# Substitutions in a minibinder against a gamma-butyrobetaine hydroxylase-like domain

Our target was a gamma-butyrobetaine hydroxylase-like N-terminal domain-containing protein from Planctomycetota.

Target sequence: MIPQPTELKLLNPDTLQIAWNDGLVGRITIRELRENCPCANCIEKRSKPEPIALLPILKAEETQPLRITKMDPQGRYAYAIDFSDGHNTGLFTLDLLRELGEVVGDEGIGE

Starting binder sequence: GPEEDLEDLKKIAKILFNQIKQVIKKGSPTAIITISELLYQLGKVIENFLEDNPDMREEAFKVIKEVFKEIMNN

Computed backbone of the complex, before any changes:
């Protein structure tokens, strides 16, 4: 069974927090959401064979403010998320949102 | 309820099958990987639907077949 979100909250302009009905709380940066967008074009970009030619010293993307401009539930199964860079094709399944989240206080899992 | 859940499943299936259609049309070297990921996403949504609506398996697959036919076969 896939857990369901009970609360979605922007802690600050850069961080989304999601609480789940099994007690887990996860945090995801807006940049992380955008870089893991599950649409076809983004999957294709992540599948390219040469990410290593440039070391992970990120320069241009870090100078542009990235924000969520819209977050629209698609029933109880996914969220459509629009970003300030104009990207609006992201359909984030609950499984993906849970996977991307950095667990906050994991005391509630397993006792 | 269950009818709204079916409508939501249909909507999501349309979004994902349209993306699959575009990937096939584009013919990129990563098409198989991309299609596999999109089908995985659909599978997770179907699982969630059936978790909430365990008696509606046949209805779910009927909807998926209808959307596939609509999107892929015009």
């Amino acid at each position: 069974m896939i857990p369901q979100p009970t609360e979605l909250k922007l802690l600050n302009p850069d961080t989304l927090q999601i609480a789940w009905n099994d007690g887990l709380v996860g945090r995801i940066t807006i940049r992380e959401l955008r870089e893991n967008c599950p649409c076809a074009n983004c999957i294709e970009k992540r599948s390219k064979p040469e990410p290593i030619a440039l070391l992970p010293i990120l320069k241009a993307e870090e100078t542009q403010p990235l924000r969520i401009t819209k977050m629209d539930p698609q029933g109880r199964y996914a969220y459509a998320i629009d970003f300030s860079d104009g990207h609006n094709t992201g359909l984030f399944t609950l499984d993906l949102l849970r996977e991307l989240g950095e667990v906050v206080g994991d005391e509630g899992i397993g006792e | 309820g269950p009818e709204e859940d079916l409508e939501d499943l249909k909507k999501i299936a349309k979004i994902l099958f349209n993306q699959i259609k575009q990937v096939i049309k584009k013919g990129s070297p990563t098409a198989i990987i991309t299609i596999s990921e999109l089908l995985y996403q659909l599978g997770k949504v179907i699982e969630n639907f059936l978790e909430d609506n365990p008696d509606m398996r046949e209805e779910a697959f009927k909807v998926i077949k209808e959307v596939f036919k609509e999107i892929m076969n015009n």

Every structure and binding effect you will meet here was predicted by computer, and none was measured.

## 1. V45A

We began in the binder's second helix with V45A, where valine rested against the target's Y77. The predicted effect on binding was strongly unfavorable, and the starting design remained the current lead. The variant could not be placed reliably on the target. Alanine has two fewer carbons, so it probably left a gap beside the aromatic ring.

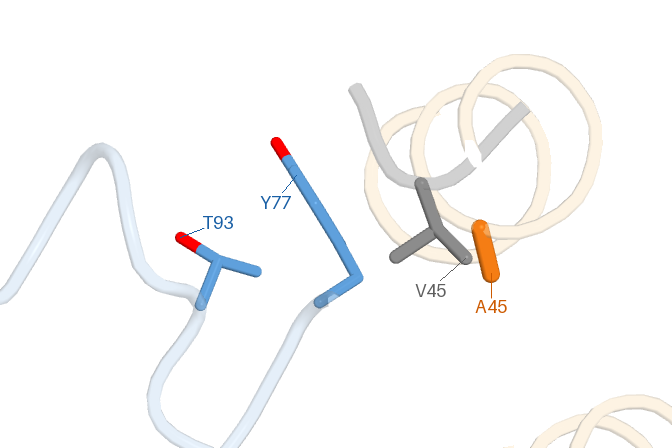
V45A beside target Y77 and T93, with the old side chain in gray, the new one in orange and target residues in blue. Here and below, any dashes link polar atoms that lie close in one sampled model; some don't hold up in repeat predictions, and the text doesn't count them.

## 2. Q41L+N48G

On the same helix came Q41L+N48G. Q41 hydrogen-bonded to the backbone of target P38, while N48 touched target I2 and Y77. With this pair introduced, the predicted verdict was impaired binding, and we kept the lead. No dependable binding arrangement emerged. Leucine's side chain cannot hydrogen-bond, and glycine removes packing and can loosen a helix, so either might have been responsible.

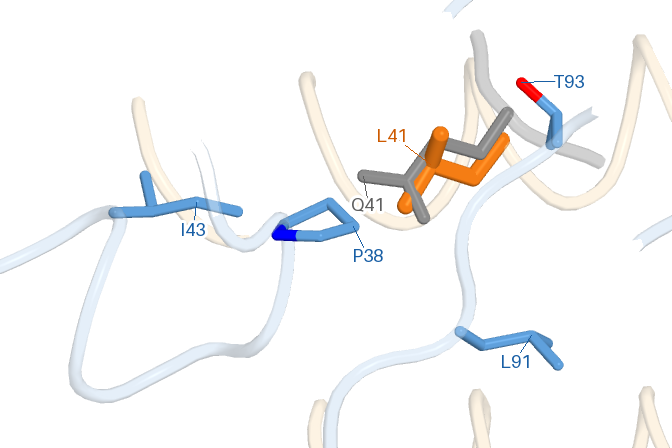
Q41L with target P38, I43, L91 and T93.

## 3. E37M

Next, E37M replaced a second-helix glutamate lying against target I43. In silico, affinity was on par with the current lead, which stayed in place. Methionine touched the same isoleucine, suggesting that the side chain's carbons mattered more here than its charge.

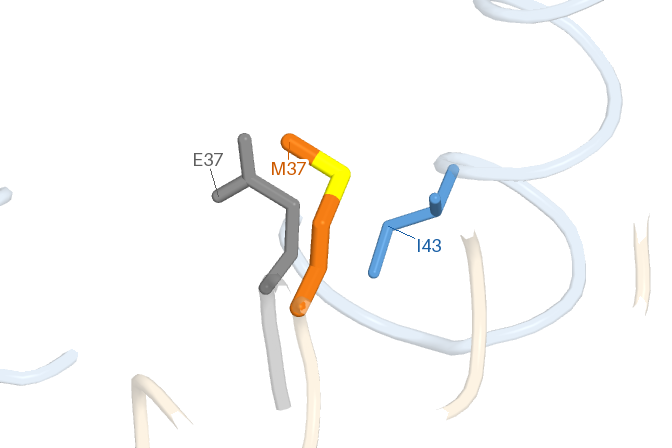
E37M next to target I43.

## 4. T34V

One turn away, T34V changed a threonine that contacted target A40 and I43. For this variant, predicted affinity held steady, and the substitution was not kept. Valine retained both partners and added target E44. The two side chains have nearly the same shape, and the hydroxyl was apparently dispensable.

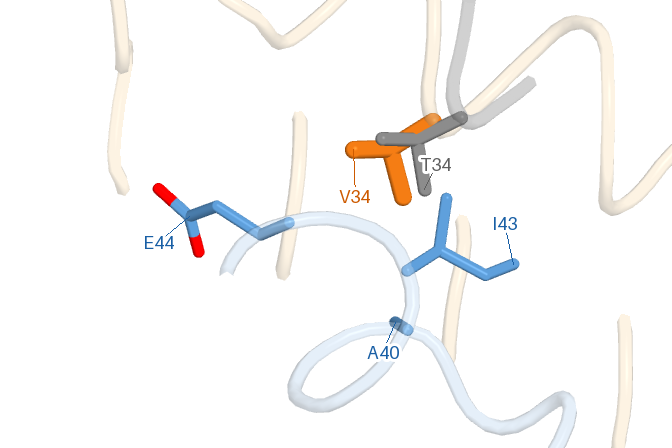
T34V among target A40, I43 and E44.

## 5. Q19N

Now to the first helix and Q19N. The glutamine leaned on target C39 and hydrogen-bonded to the backbone of target A40. The modelled effect on binding was unfavorable, so we retained glutamine.

Asparagine made no lasting contact with the target. Binder I12 also lost target Q74, although binder D8 gained a hydrogen bond to the backbone of target R76. With one carbon fewer, the amide probably fell short of its partner.

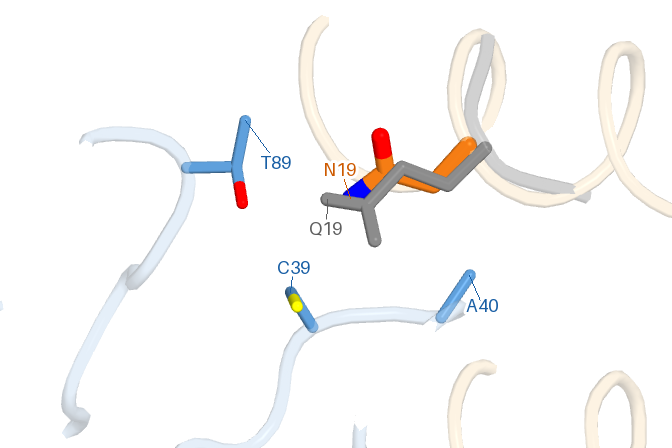
Q19N near target C39, A40 and T89.

## 6. L38K

L38K replaced a second-helix leucine that sat against target I43. With lysine introduced, the prediction was severely impaired binding, and the lead stood. The model found no convincing placement for this binder. A likely explanation is the cost of taking a charge out of water and pressing it against a nonpolar surface.

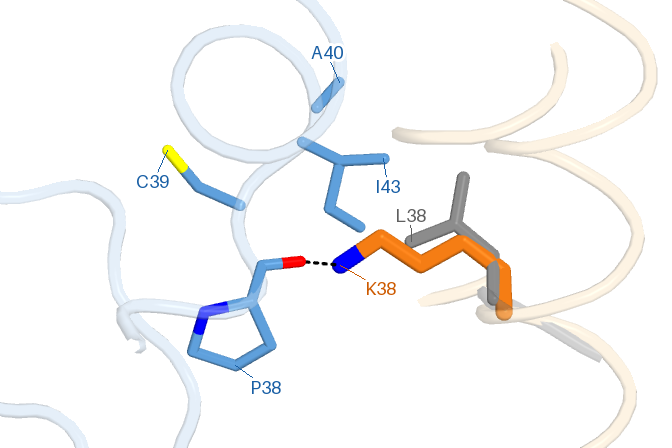
L38K with target P38, C39, A40 and I43.

## 7. T34Y+F49M

T34Y+F49M changed two points along the second helix: T34, against target A40 and I43, and F49, against target Y77. Computed affinity fell far below that of the current lead, and both substitutions were dropped. The modelled complex was too uncertain to assign contacts. Tyrosine may have crowded its site, or methionine may have been a poor replacement for aromatic packing; we cannot separate the two.

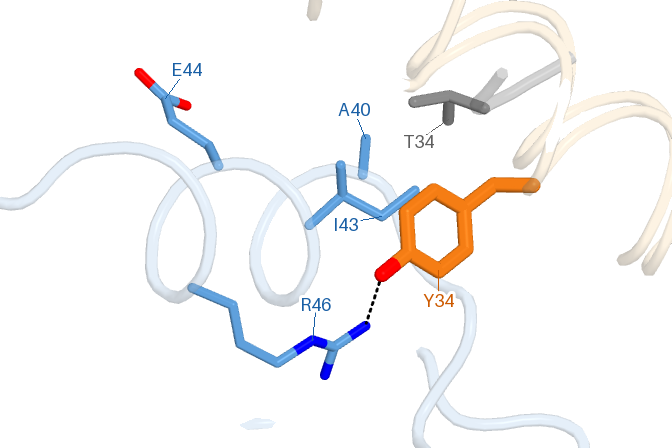
T34Y with target A40, I43, E44 and R46.

## 8. E7K+V23T

Back on the first helix, we came to E7K+V23T. E7 had no consistent target partner, and V23 only grazed target A40. For this variant, predicted affinity improved, and it became the current lead.

K7 still had no partner, and T23 still just brushed A40. Elsewhere, binder E51 gained a hydrogen bond to the backbone of target M1, and binder D52 settled against target R76. The local contacts do not explain the gain, and neither substitution can take the credit alone.

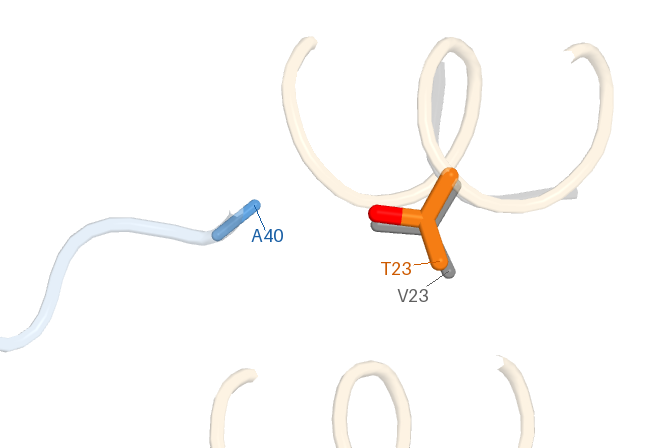
V23T beside target A40.

## 9. T34V

T34V was then tried on this new lead, where threonine still touched target A40 and I43. The predicted effect on binding was neutral, so threonine stayed. Once again valine added target E44, a reminder that an extra contact need not bring a benefit.

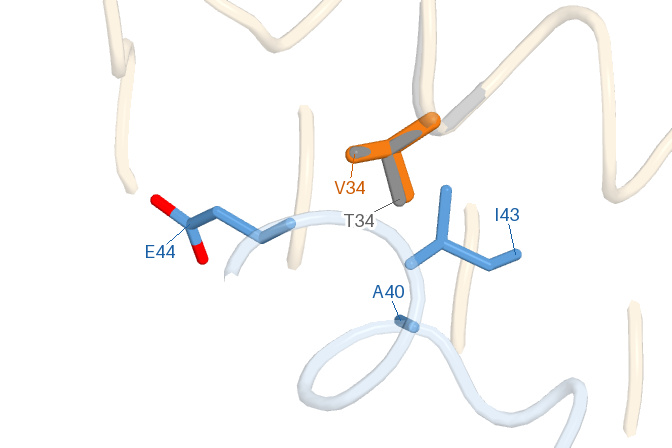
T34V with target A40, I43 and E44.

## 10. E37I+D52K

E37I+D52K altered two acidic residues of the second helix. E37 lay on target I43, while D52 packed against target R76 and formed a salt bridge with it. With both substitutions introduced, the computed verdict was essentially no change in binding, and neither was adopted.

I37 kept the I43 contact. K52 gave up the salt bridge but still touched R76, and it packed against and hydrogen-bonded to target Q4. Binder D5 and E51 gained hydrogen bonds to target Y77 and the backbone of target I2, respectively. These additions may have offset the lost charge pair.

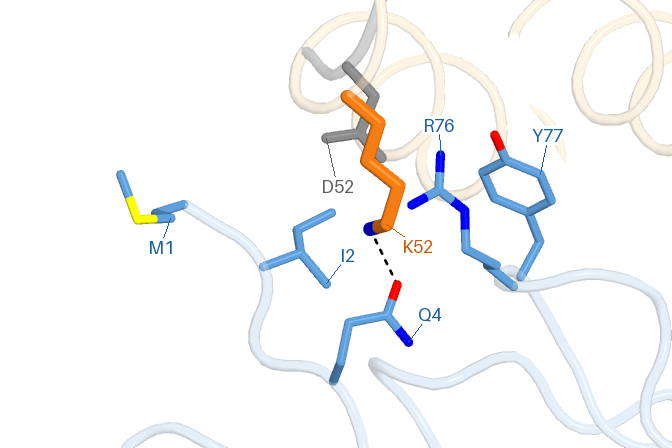
D52K among target M1, I2, Q4, R76 and Y77.

## 11. T30V

T30V took us into the loop between the binder's first two helices, where threonine touched target S47. In silico, affinity improved over the current lead, and the variant took its place. Valine contacted target E44 and K48 as well as S47. Those residues have charged tips but carbon-rich stems, against which a methyl group probably sat more comfortably than a hydroxyl.

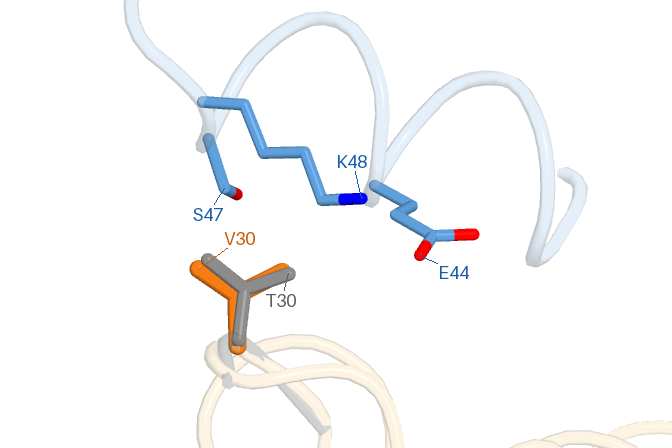
T30V beside target E44, S47 and K48.

## 12. T34M

T34M put a longer, flexible side chain in place of the threonine touching target A40 and I43. Here the predicted affinity held steady, leaving the lead unchanged. Like valine, methionine kept both contacts and added target E44, while binder L16 lost touch with target L91. The site seemed to accommodate extra length without rewarding it.

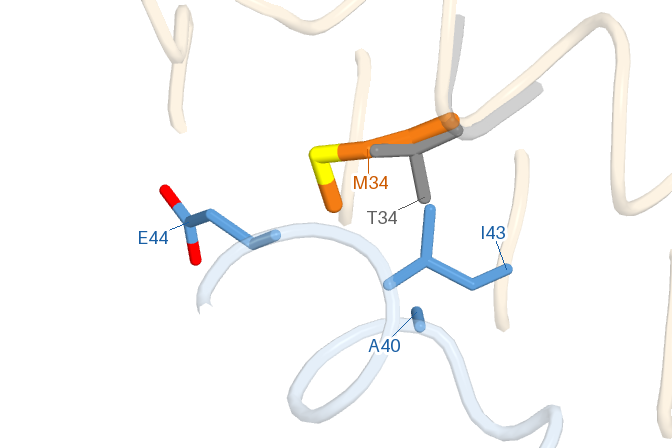
M34 replacing T34 near target A40, I43 and E44.

## 13. I12M+T34V

In I12M+T34V, the first-helix isoleucine had been touching target Q74 and Y77, and the threonine target A40 and I43. The modelled effect on binding was unfavorable, and we set the pair aside.

M12 kept Y77 but traded Q74 for target L91, and V34 again added target E44. Binder I15 gained L91 as binder L16 lost it, and binder D52 stopped packing against target R76. Because T34V had been neutral on earlier leads, suspicion falls on the loss of isoleucine's branched shape, although I12M was not tested alone.

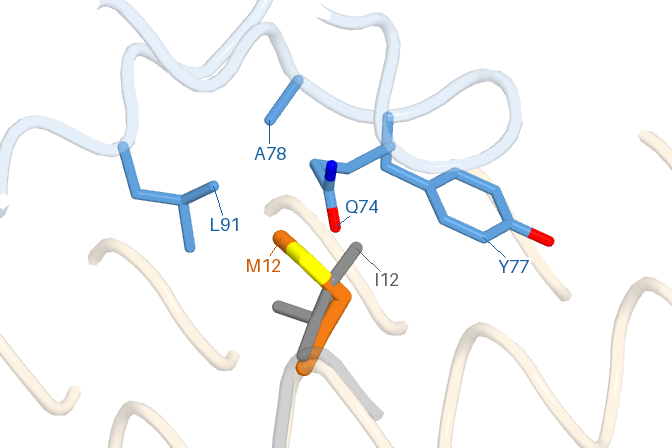
I12M with target Q74, Y77, A78 and L91.

## 14. L38Q

L38Q exchanged the leucine on target I43 for an uncharged polar residue. With glutamine introduced, the predicted verdict was a large impairment of binding, so leucine remained.

Q38 touched target A40 instead of I43. Binder Q19 lost its hydrogen bond to the A40 backbone, and binder D52 its packing on target R76. Binder D8 gained a hydrogen bond to the R76 backbone and binder I15 reached target L91, evidently without compensating. Taken with L38K, this suggested a need for nonpolar character at this position.

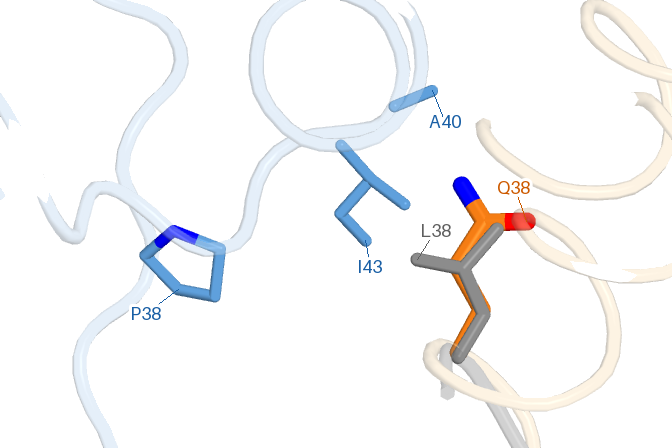
L38Q near target P38, A40 and I43.

## 15. E70K

E70K reversed a charge on the binder's third helix, at a residue with no regular target contact. Computed affinity was on par with the current lead, and the substitution was not carried forward. Lysine found no partner either, as you might expect away from the interface. Binder L16 lost target L91, with no evident penalty.

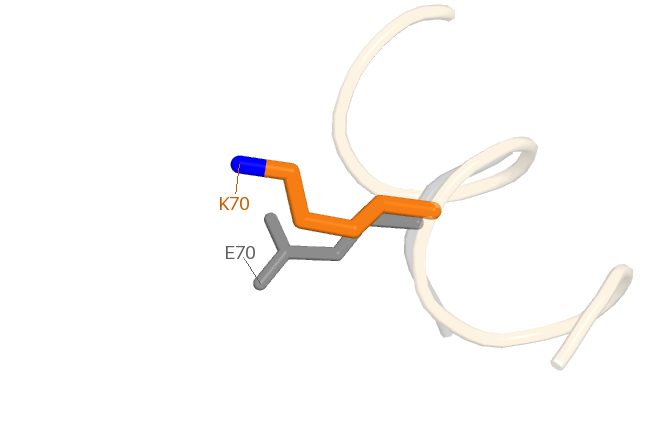
E70K, with no target residue close enough to be drawn.

## 16. I12F

I12F placed an aromatic ring where isoleucine met target Q74 and Y77. For this variant, predicted affinity declined, and we kept isoleucine.

Phenylalanine left both partners for target A78, L91 and T93. As with I12M+T34V, binder I15 replaced binder L16 on L91, and binder D52 lost its packing on target R76. Being hydrophobic was apparently not enough at position 12; the shape also had to fit.

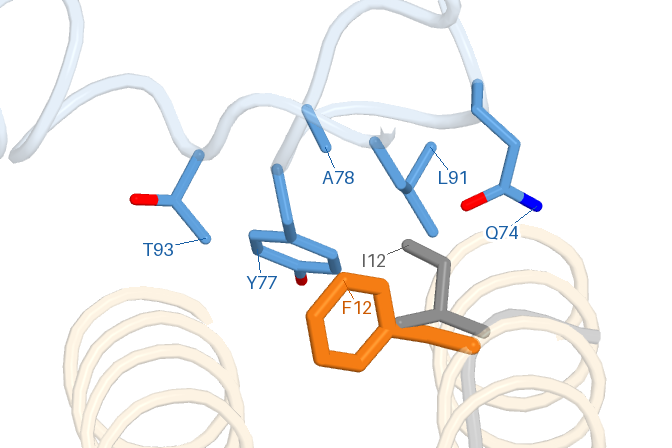
I12F among target Q74, Y77, A78, L91 and T93.

## 17. S28D

Returning to the binder's loop, S28D replaced a serine that hydrogen-bonded to target E44. The predicted effect on binding was unfavorable, and the lead was retained. Aspartate formed a salt bridge with target K48, but it also pressed its negative charge close to E44. That repulsion, together with the lost hydrogen bond, probably outweighed the new attraction.

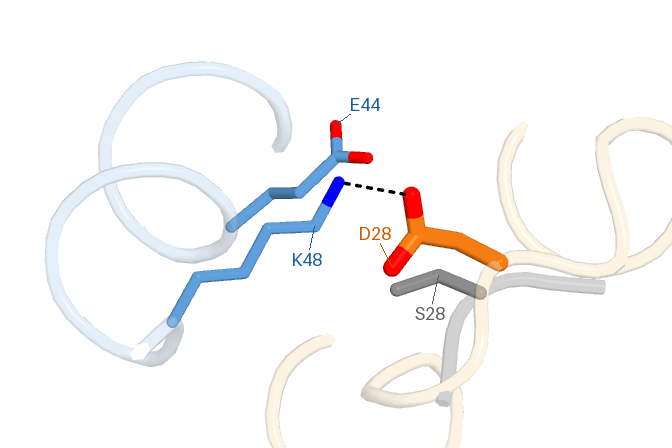
S28D beside target E44 and K48.

## 18. L16E+V45L

L16E+V45L involved both contacting helices, with L16 resting on target L91 and V45 on target Y77. With the pair introduced, the computed verdict was greatly impaired binding, and neither was kept.

E16 had no persistent target contact. L45 still touched Y77, but binder K44 no longer packed against target D95. A charge facing L91 could have been costly, as could extra bulk at position 45, and this variant could not distinguish them.

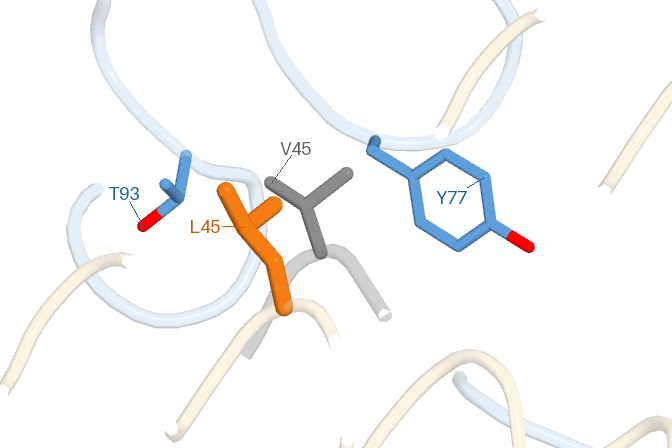
V45L near target Y77 and T93.

## 19. L16Y

L16Y gave the first helix an aromatic side chain in place of the leucine on target L91. In silico, affinity improved over the current lead, and the substitution was kept. Tyrosine maintained the L91 contact, and binder I15 joined it. In earlier variants, I15 had sometimes reached L91 as L16 let go; here both positions engaged it. The broad ring plausibly covered this nonpolar patch more fully.

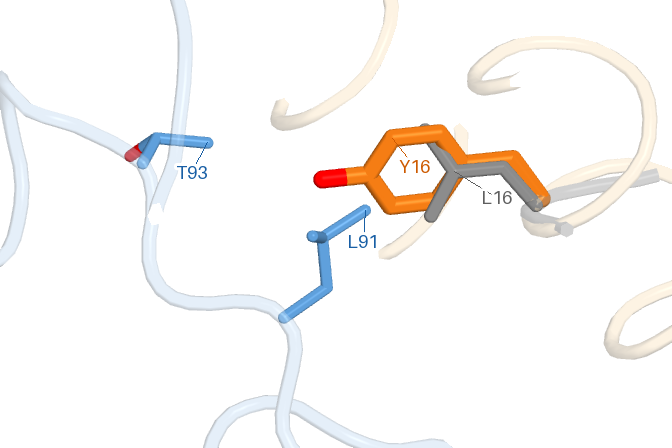
L16Y beside target L91 and T93.

## What the target asks of a binder

The best design overall carried E7K+V23T+T30V+L16Y. It was predicted to bind far better than the starting design, with a confidently modelled interface.

Final binder sequence: GPEEDLKDLKKIAKIYFNQIKQTIKKGSPVAIITISELLYQLGKVIENFLEDNPDMREEAFKVIKEVFKEIMNN

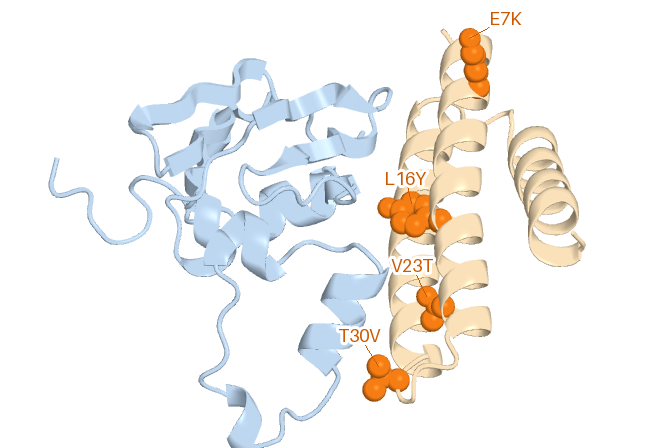
The final complex, with the target in pale blue, the binder in pale orange and side chains that differ from the start as orange spheres.

So what did the predictions favor? First came well-fitted hydrophobic packing: binder L38 against target I43, binder V45 against target Y77, and branched binder I12 against target Q74 and Y77. They also favored tyrosine at binder position 16, joining I15 on target L91, and valine at binder position 30, against target E44, S47 and K48.

Around that packing, they favored polar groups with the right reach and charge: binder Q19, long enough to meet the backbone of target A40, and neutral binder S28, hydrogen-bonding to target E44. Binder Q41, N48 and F49 also contacted the target, but were changed only in pairs, so their individual importance remained uncertain. Salt bridges linked binder D5 and D52 to target R76, binder K26 to target E44, and binder K44 to target D95, although the D52 bridge appeared replaceable in one paired variant.

Binder positions 34, 37 and 70 tolerated some change without predicted gain. The things to avoid, according to these predictions, were a polar or charged side chain at binder position 38, a shorter one at 19 or 45, a bulky ring at 12, and a negative charge at 28, beside the target's E44.